Side-chain swaps in an antibody Fv against a Sulfurovum MOSC domain-containing protein

The target is a MOSC domain-containing protein from Sulfurovum, or possibly one domain of it: MKKVGKVCALFTLDKEIKAPYRQTLLTLDCQGIHDDKHYGSMMERTVLISSTESYTLIKEKIGILIPYGYLGKNLLIDFNPCNLPLGTQLKIGDTLLEIMQNCTLYNHLSTLNKRIPKLLKDDRGIFAKVVQLGHIHQEDTIFLLDTAS

The starting antibody Fv, numbered sequentially along each chain, is: VH: EVQLQESGPSLVKPSQTLSLTCSVTGDSISFKVWSWIRKFPGNKLEYMGYIASEDRAYYHPSLKSRISITRDTSKNQHYLQLSSVTTEDTATYYCANYKLSYWGEGTLVTVSA VL: DIVLTQSPATLSVTPGDSVSLSCRASQSVEKNLHWYQQKSHESPRLLIKYASVLLSGIPSRFSGSGSGTDFTLSINSVETEDFGMYFCQQSFAYPHTFGGGTKLEIK

Modelled complex:
């Protein structure tokens, strides 16, 4: 089990109000993140992870400061997870997450700036599913586990 | 419906440990986060801390050296211990869920010689 | 610690008046500001979460607004059951903190 990073910020997303709610703690079960708009949806798409690198890239290349959470993801981490293989398992706080597909559409962000979707082609965020229930706290250490298969 | 009820001594002597129990009915405490809050004379509220599902706890920094929040899922109870109390710890103590949408009735604890 | 300053400390009104209660944070708490009512001999009751989301079962005469550092709880046409203490609370950062309260009392 290898330390690979930390949780920088946590968010829940509202179905109707398209603004993130910052959280100091998230509760996760097999249906996803409690109080989040993706709770109870497809298991493979219930947890969304973004990196601080995406926000830095937007600032450096476009000159826009996007507030954390406004890229529409639940977990903000300090490394880009998009190169992790499908099925990679991450231990975060009490939880075990399994990496799923990369996020491929940034439709809501095109309204902020048309260049963002293309700029973030390798850092649009990634889906995960919940393998082990529990809680994630702000500043939790992220550990990479061996690939199960 | 979720209900919370605090119990424990109403009078504690200085330097002793204050110990309270929160009993939860209508829901399981497993995989949920439970908080303790106190209200001082003069209507000042303080968020004391919480206990999460795997005994992971958060404590207010000013209380960190004296506070312990624990749980027993088989009894559906969680507990507050505050050591080395002084008269400044006299307050009404509440248990609540993490989001503070369900509150117990509160119990007044007086710290007096 | 994030300090929440509530004003006024006391607000004396006649039933039927409309009132606004202020909560100011020492730094931005985004929308993570919640409002509670506490009547005499009762536990606090959550009225509004995330600045403006009214909880189920709370009368529509209650509303909230604001973001960042400045927040307002409004009561349209105060009823006799509304008198009591009102607290704001932030959940943006640890430690979570409460304001000092506003007492709403009959004139």
């Amino acid at each position: 089990m290898k330390k690979v990073g930390k949780v920088c910020a946590l968010f829940t997303l509202d179905k109707e109000i398209k603004a993130p709610y910052r959280q100091t703690l998230l509760t996760l079960d097999c249906q996803g993140i409690h109080d989040d708009k993706h709770y109870g949806s497809m298991m493979e798409r219930t947890v969304l992870i973004s990196s601080t690198e995406s926000y830095t890239l937007i600032k450096e290349k476009i000159g826009i400061l996007i507030p954390y959470g406004y890229l529409g993801k639940n977990l903000l981490i300090d490394f880009n997870p998009c190169n992790l293989p499908l099925g990679t398992q991450l231990k975060i706080g009490d939880t075990l997450l399994e990496i799923m597909q990369n996020c491929t559409l940034y439709n809501h962000l095109s309204t902020l700036n048309k260049r963002i979707p293309k700029l973030l082609k390798d850092d649009r965020g990634i889906f995960a599913k919940v393998v082990q229930l529990g809680h994630i706290h702000q500043e939790d250490t992220i550990f990479l586990l061996d690939t199960a298969s | 419906e979720v209900q919370l009820q605090e119990s424990g001594p109403s009078l504690v002597k200085p330097s002793q440990t204050l110990s309270l129990t929160c009993s939860v009915t209508g829901d399981s405490i497993s995989f949920k986060v439970w908080s303790w809050i106190r209200k001082f004379p003069g209507n000042k509220l303080e968020y004391m801390g919480y206990i999460a599902s795997e005994d992971r706890a958060y404590y207010h920094p000013s209380l960190k050296s004296r506070i312990s929040i624990t749980r027993d899922t088989s009894k559906n109870q969680h507990y507050l211990q505050l050591s080395s109390v002084t008269t400044e710890d006299t307050a009404t103590y509440y248990c609540a869920n993490y989001k503070l949408s369900y509150w117990g009735e509160g119990t007044l604890v007086t710290v007096s010689a | 610690d994030i300090v929440l300053t509530q004003s006024p400390a006391t607000l004396s009104v006649t039933p039927g008046d409309s009132v606004s209660l202020s909560c100011r944070a020492s730094q931005s708490v985004e929308k993570n500001l919640h409002w509670y009512q506490q009547k005499s001999h009762e536990s606090p009751r959550l009225l509004i979460k995330y600045a403006s989301v009214l909880l189920s079962g709370i009368p529509s005469r209650f509303s909230g607004s604001g973001s960042g550092t400045d927040f307002t709880l409004s009561i349209n046409s105060v009823e006799t059951e509304d008198f009591g203490m009102y607290f704001c609370q932030q959940s943006f950062a640890y430690p979570h903190t409460f304001g000092g309260g506003t007492k709403l009392e009959i004139k």

Every structure and binding outcome described here comes from computational prediction, and none from measurement.

The first mutant carries heavy-chain Ser53Glu in CDR-H2, where the serine hydrogen-bonds to target His135. Engineered into the starting sequence, the swap is predicted to preserve binding. Glutamate rests against His135 without the hydrogen bond, which suggests that this bond is replaceable. The parent sequence, meaning the best design so far, keeps its serine.

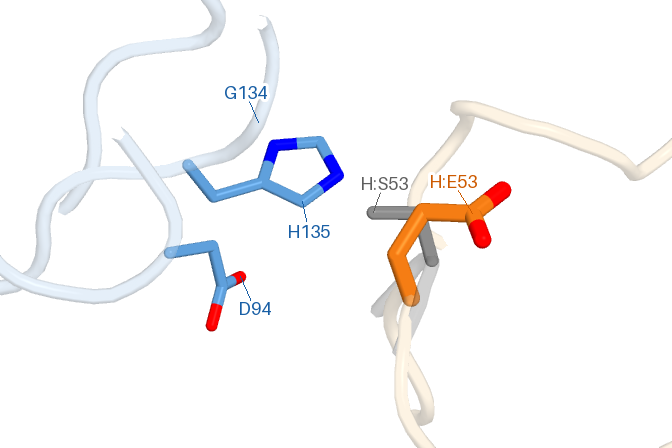
Heavy-chain Ser53Glu is shown with the old side chain in gray, the new one in orange, and target Asp94, Gly134 and His135 in blue. Only one of the repeated predictions is pictured each time, with dashes for its possible hydrogen bonds; a bond that most other predictions lack is treated as absent in the text.

Heavy-chain Ala52Thr alters the neighbouring alanine, which lies against target His135. In this mutant, the modelled interaction is essentially unaffected, and alanine stays. Threonine touches the same histidine, while heavy-chain Arg56 gains contact with target Asp94. The small branched side chain reaches no new partner, which may be why it adds nothing.

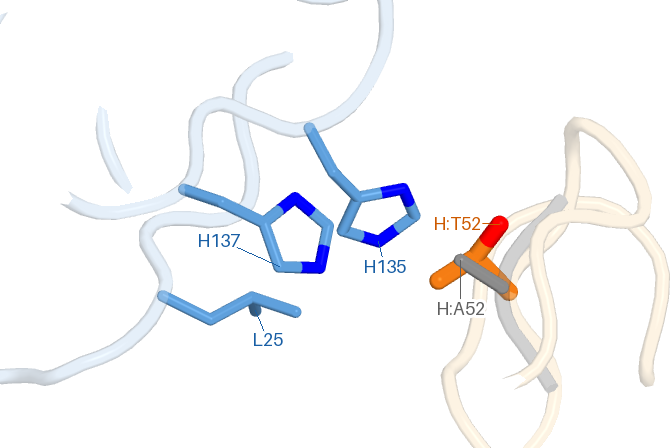
Heavy-chain Ala52Thr is shown beside target Leu25, His135 and His137.

Heavy-chain Ser53Tyr returns to the serine that bonds to target His135. If this swap is made, the parent sequence is predicted to be by far the better binder, so serine is retained. The tyrosine cannot be placed reliably, leaving no contacts to explain the loss. One possibility is that a site able to accommodate flexible glutamate has no room for a rigid ring.

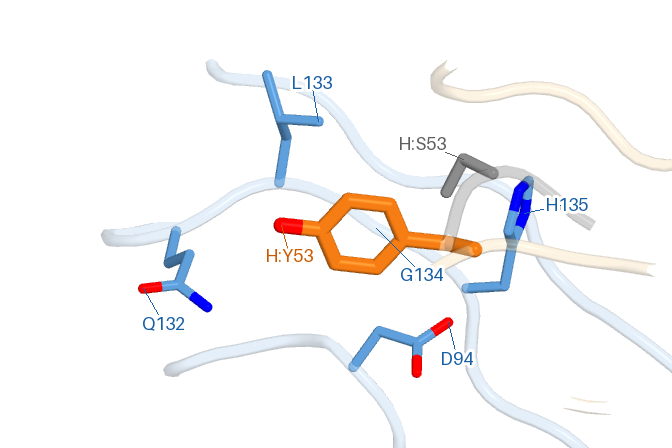
Heavy-chain Ser53Tyr is shown with target Asp94, Gln132, Leu133, Gly134 and His135.

Heavy-chain Arg56Asn replaces a CDR-H2 arginine that forms a salt bridge with target Asp140 and both touches and hydrogen-bonds to target His137. Here the swap lowers predicted binding and is dropped. Asparagine hydrogen-bonds to target Asp94 and His137, but the salt bridge is gone. Neutral hydrogen bonds seem a poor substitute for a positive charge beside two aspartates.

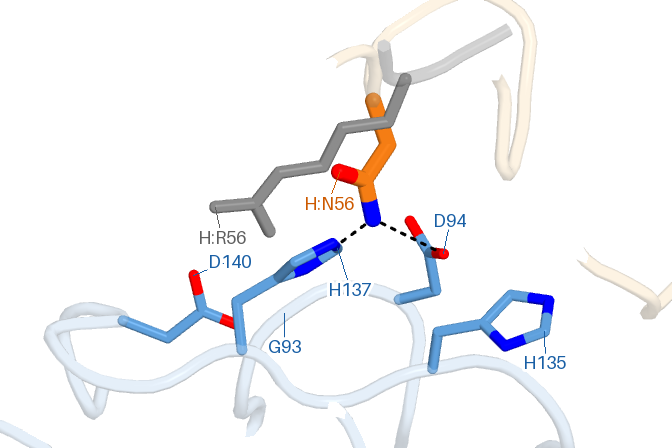
Heavy-chain Arg56Asn is shown near target Asp94, His135, His137 and Asp140.

Light-chain Tyr50Trp enlarges a CDR-L2 residue that leans on target Tyr21 and hydrogen-bonds to target Gln23. Introduced into the parent sequence, it is predicted to loosen binding greatly and is not kept. The model gives no dependable arrangement for tryptophan, so the cause is uncertain. Its broader ring system may fit poorly, and it lacks the tyrosine hydroxyl.

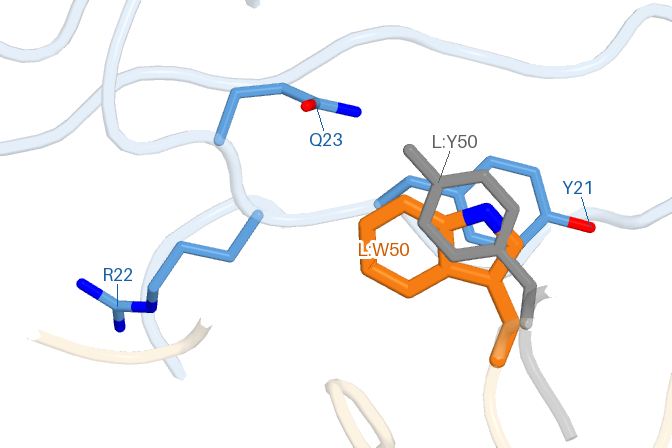
Light-chain Tyr50Trp is shown alongside target Tyr21, Arg22 and Gln23.

Heavy-chain Val33Thr exchanges a methyl group for a hydroxyl in CDR-H1, where valine sits against target Leu25 and His135. In this mutant, interaction with the target is expected to be disfavoured, and valine remains. Threonine hydrogen-bonds to His135 but gives up the valine's packing, while heavy-chain Arg56 picks up contact with target Asp94. Because threonine and valine are similar in shape, the loss points to a preference for nonpolar contact here.

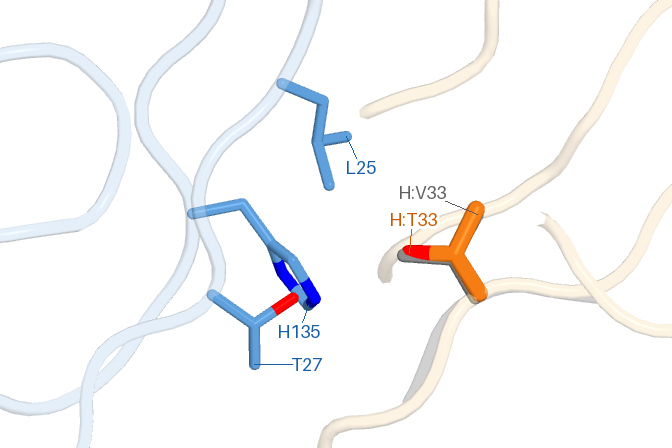
Heavy-chain Val33Thr is shown with target Leu25, Thr27 and His135.

Light-chain Phe92Pro removes a CDR-L3 ring that lies against target Arg22. If the swap goes ahead, the parent sequence is predicted to remain the better binder, and it is retained. The proline's placement is too uncertain to interpret. Losing the aromatic surface could be responsible, as could the constraint that proline puts on the loop backbone.

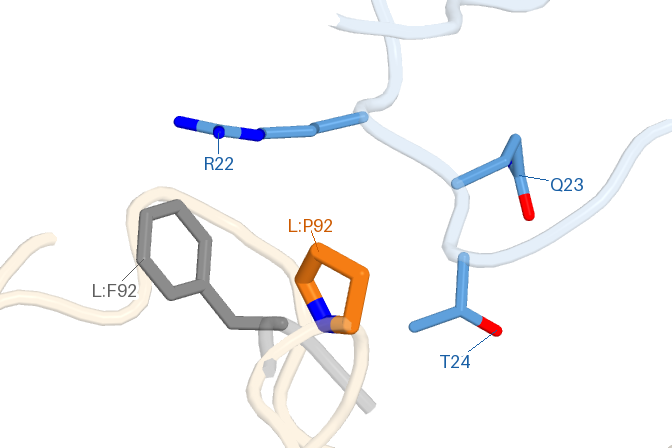
Light-chain Phe92Pro is shown beside target Arg22, Gln23 and Thr24.

Light-chain Tyr94Glu, also in CDR-L3, replaces a tyrosine that touches and hydrogen-bonds to target Thr24. Here the swap raises predicted binding substantially, and the mutant becomes the parent sequence. Glutamate keeps both interactions with Thr24 and extends them to target His137. Heavy-chain Tyr50 lets go of that histidine, and heavy-chain Arg56 shifts its packing from there to target Asp94 while bonding to the backbone of target His135. The carboxylate probably helps by linking the threonine hydroxyl and the histidine ring, although the rearrangement around it may also contribute.

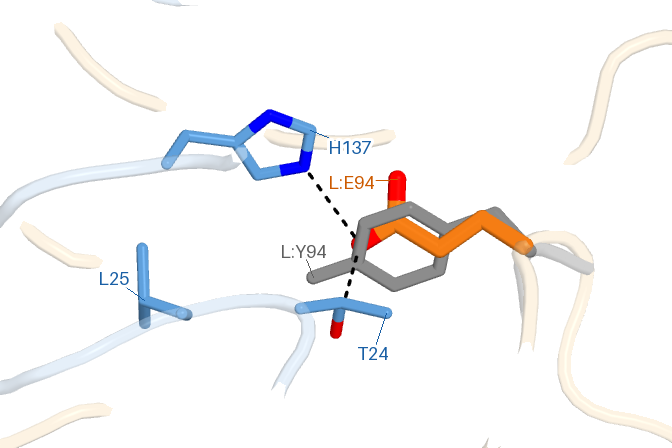
Light-chain Tyr94Glu is shown with target Thr24, Leu25 and His137.

Light-chain His96Arg changes another CDR-L3 residue that hydrogen-bonds to target Thr24. Built into the new parent sequence, it loosens modelled binding and is discarded. Arginine finds no lasting partner on the target. Light-chain Glu94 also loses its bond to target His137, as heavy-chain Tyr50 and Arg56 return to that histidine. A long cation may therefore both forfeit the Thr24 contact and disturb the nearby glutamate.

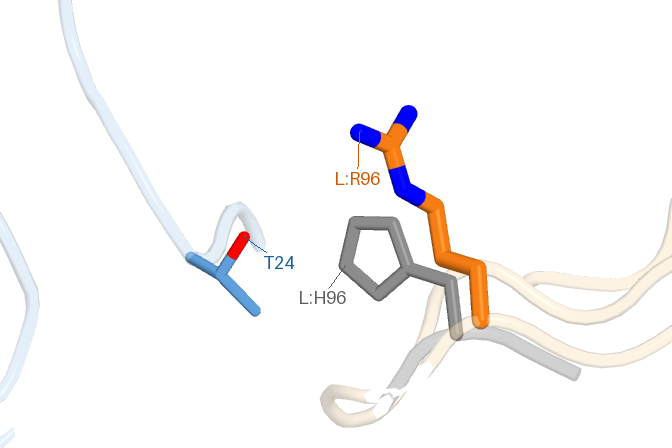
Light-chain His96Arg is shown next to target Thr24.

Light-chain Tyr50Arg revisits the tyrosine that contacts target Tyr21 and Gln23. With this swap, the interaction is predicted to be disfavoured, so tyrosine stays. Arginine still lies against Tyr21 and hydrogen-bonds to it and to the backbone of target Ala19 and Pro20, but it no longer engages Gln23. Taken with the tryptophan result, this suggests that tyrosine's particular fit matters more than additional hydrogen bonds.

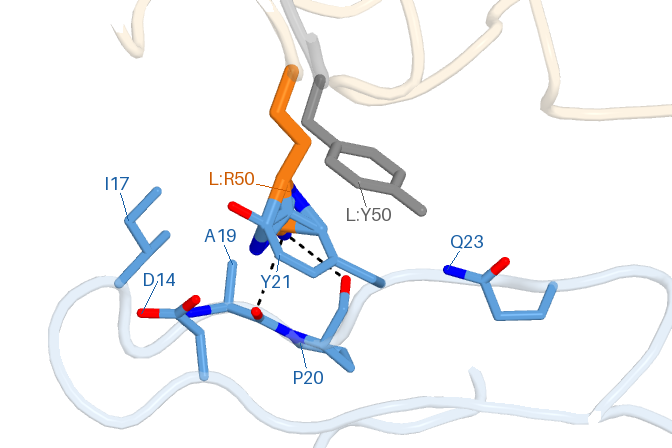
Light-chain Tyr50Arg is shown among target residues including Ala19, Pro20, Tyr21 and Gln23.

Heavy-chain Arg56Gly removes a side chain that now rests on target Asp94, forms salt bridges with target Asp94 and Asp140, and bonds to the backbone of target His135. If it is made, the parent sequence is expected to bind better than the mutant, and arginine is kept. Glycine makes no persistent contact, and heavy-chain Val33 loses touch with target Leu25. As with asparagine, the likely cost is the missing charge, perhaps compounded by a more flexible loop.

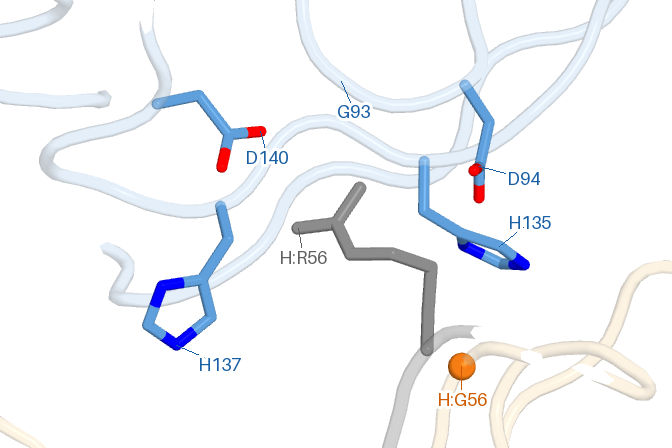
Heavy-chain Arg56Gly is shown near target Asp94, His135, His137 and Asp140.

Light-chain His96Phe puts a nonpolar ring in place of the histidine bonded to target Thr24. In this mutant, the computed interaction is favoured, and the swap joins light-chain Glu94 in the parent sequence. Phenylalanine presses against Thr24 with no hydrogen bond, and heavy-chain Arg56 loses its bond to the backbone of target His135. Set beside the arginine mutant, this implies that the position benefits more from a well-fitting neutral ring than from a hydrogen-bond donor.

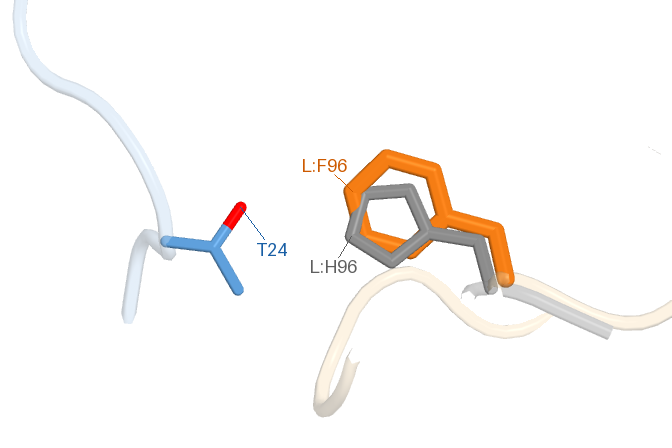
Light-chain His96Phe is shown next to target Thr24.

Light-chain Glu94Tyr restores the original residue where glutamate touches and hydrogen-bonds to target Thr24 and His137. Here the swap sharply lowers predicted binding, so glutamate is retained. Tyrosine holds only Thr24, and heavy-chain Arg56 moves back onto His137. The reversal supports the inference that engaging both target residues from this position is valuable, whether light-chain residue 96 is histidine or phenylalanine.

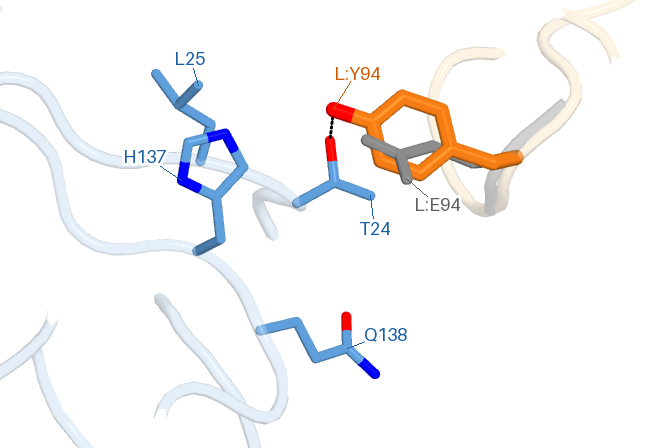
Light-chain Glu94Tyr is shown with target Thr24, Leu25, His137 and Gln138.

Heavy-chain Val33His brings a larger, polar ring to the site that contacts target Leu25 and His135. Engineered into the parent sequence, it is predicted to loosen binding and is left out. Histidine keeps the Leu25 contact and hydrogen-bonds to target Thr27, but it misses His135. Packing is also lost between heavy-chain Tyr98 and target Leu25, and between light-chain Glu30 and target Arg22. As with threonine, a new hydrogen bond apparently cannot repay the loss of valine's compact fit.

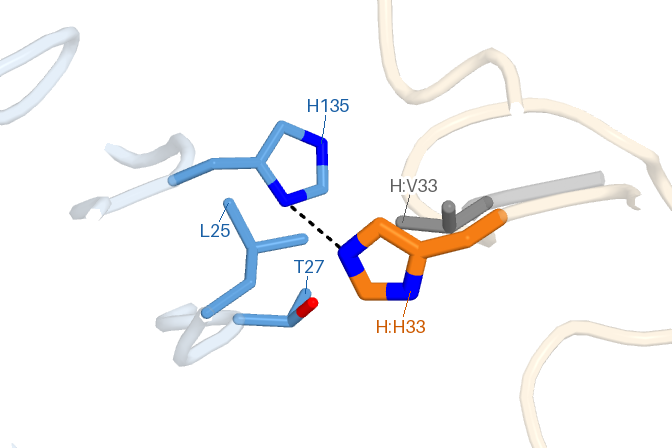
Heavy-chain Val33His is shown beside target Leu25, Thr27 and His135.

Light-chain Phe92Asp places a negative charge where the phenyl ring meets target Arg22. If this swap goes ahead, the parent sequence is predicted to be the better binder, and phenylalanine stays. Aspartate does form a salt bridge with Arg22, while light-chain Glu30 stops packing against that arginine. Since Glu30 already supplies a countercharge, a second acid may add little. Both this mutant and the proline mutant are consistent with a need for the ring's broad surface.

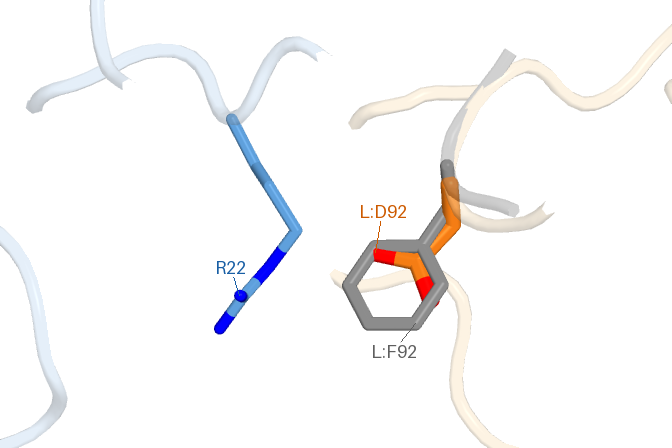
Light-chain Phe92Asp is shown with target Arg22.

Heavy-chain Ala52Tyr introduces a large aromatic side chain where alanine touches only target His135. Here the swap raises predicted binding and is carried forward. Tyrosine spreads across target Leu25, His135 and His137, and its backbone hydrogen-bonds to His135. Heavy-chain Phe31 gains contact with target Thr27, Leu28 and Asp29, although light-chain Glu30 and Glu94 lose their packing against target Arg22 and His137, respectively. The ring probably fills space that neither alanine nor threonine can reach.

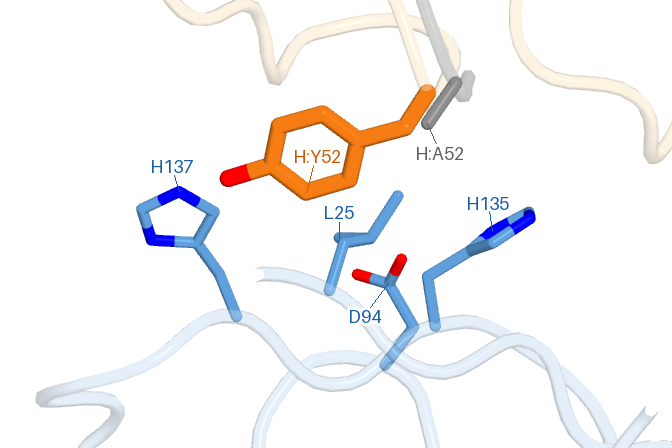
Heavy-chain Ala52Tyr is shown with target Leu25, Asp94, His135 and His137.

The best design overall combines heavy-chain Ala52Tyr with light-chain Tyr94Glu and His96Phe. It is predicted to bind far better than the starting Fv, and its interface is modelled with confidence.

Its sequence is: VH: EVQLQESGPSLVKPSQTLSLTCSVTGDSISFKVWSWIRKFPGNKLEYMGYIYSEDRAYYHPSLKSRISITRDTSKNQHYLQLSSVTTEDTATYYCANYKLSYWGEGTLVTVSA VL: DIVLTQSPATLSVTPGDSVSLSCRASQSVEKNLHWYQQKSHESPRLLIKYASVLLSGIPSRFSGSGSGTDFTLSINSVETEDFGMYFCQQSFAEPFTFGGGTKLEIK

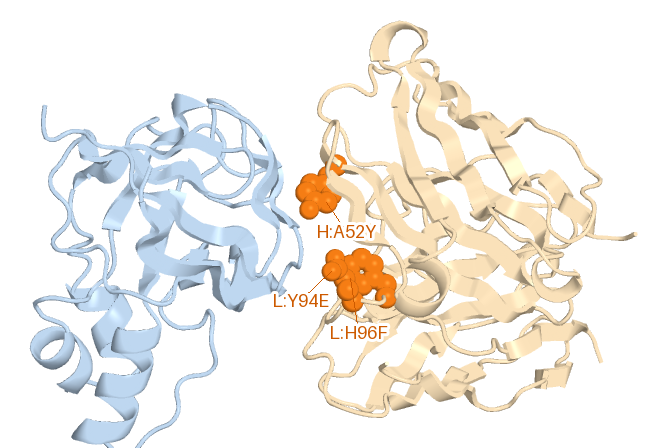
The whole final complex is shown with the target in pale blue, the binder in pale orange, and the side chains that differ from the start as orange spheres.

The predictions favour a binder that covers target Leu25, His135 and their neighbours with aromatic and compact nonpolar side chains, supplied here by heavy-chain Phe31, Val33, Tyr52 and Tyr98. They favour charge at specific sites, with light-chain Glu94 linking target Thr24 and His137, and heavy-chain Arg56 pairing with target Asp94 and Asp140. Along the target stretch from Tyr21 to Thr24, they prefer rings at light-chain Tyr50, Phe92 and Phe96. Light-chain Glu30 and Asn32 and heavy-chain Tyr50 and Lys99 add polar contacts, although these positions, like heavy-chain Phe31 and Tyr98, are untested by swaps.

The predictions disfavour removing the charge at heavy-chain 56, placing threonine or histidine at heavy-chain 33, and putting tyrosine at heavy-chain 53, where serine and glutamate serve about equally. They also disfavour tryptophan or arginine at light-chain 50, proline or aspartate at light-chain 92, tyrosine at light-chain 94 and arginine at light-chain 96. On this surface, a new hydrogen bond or salt bridge is generally not expected to improve binding when it comes at the cost of a side chain that already packs well.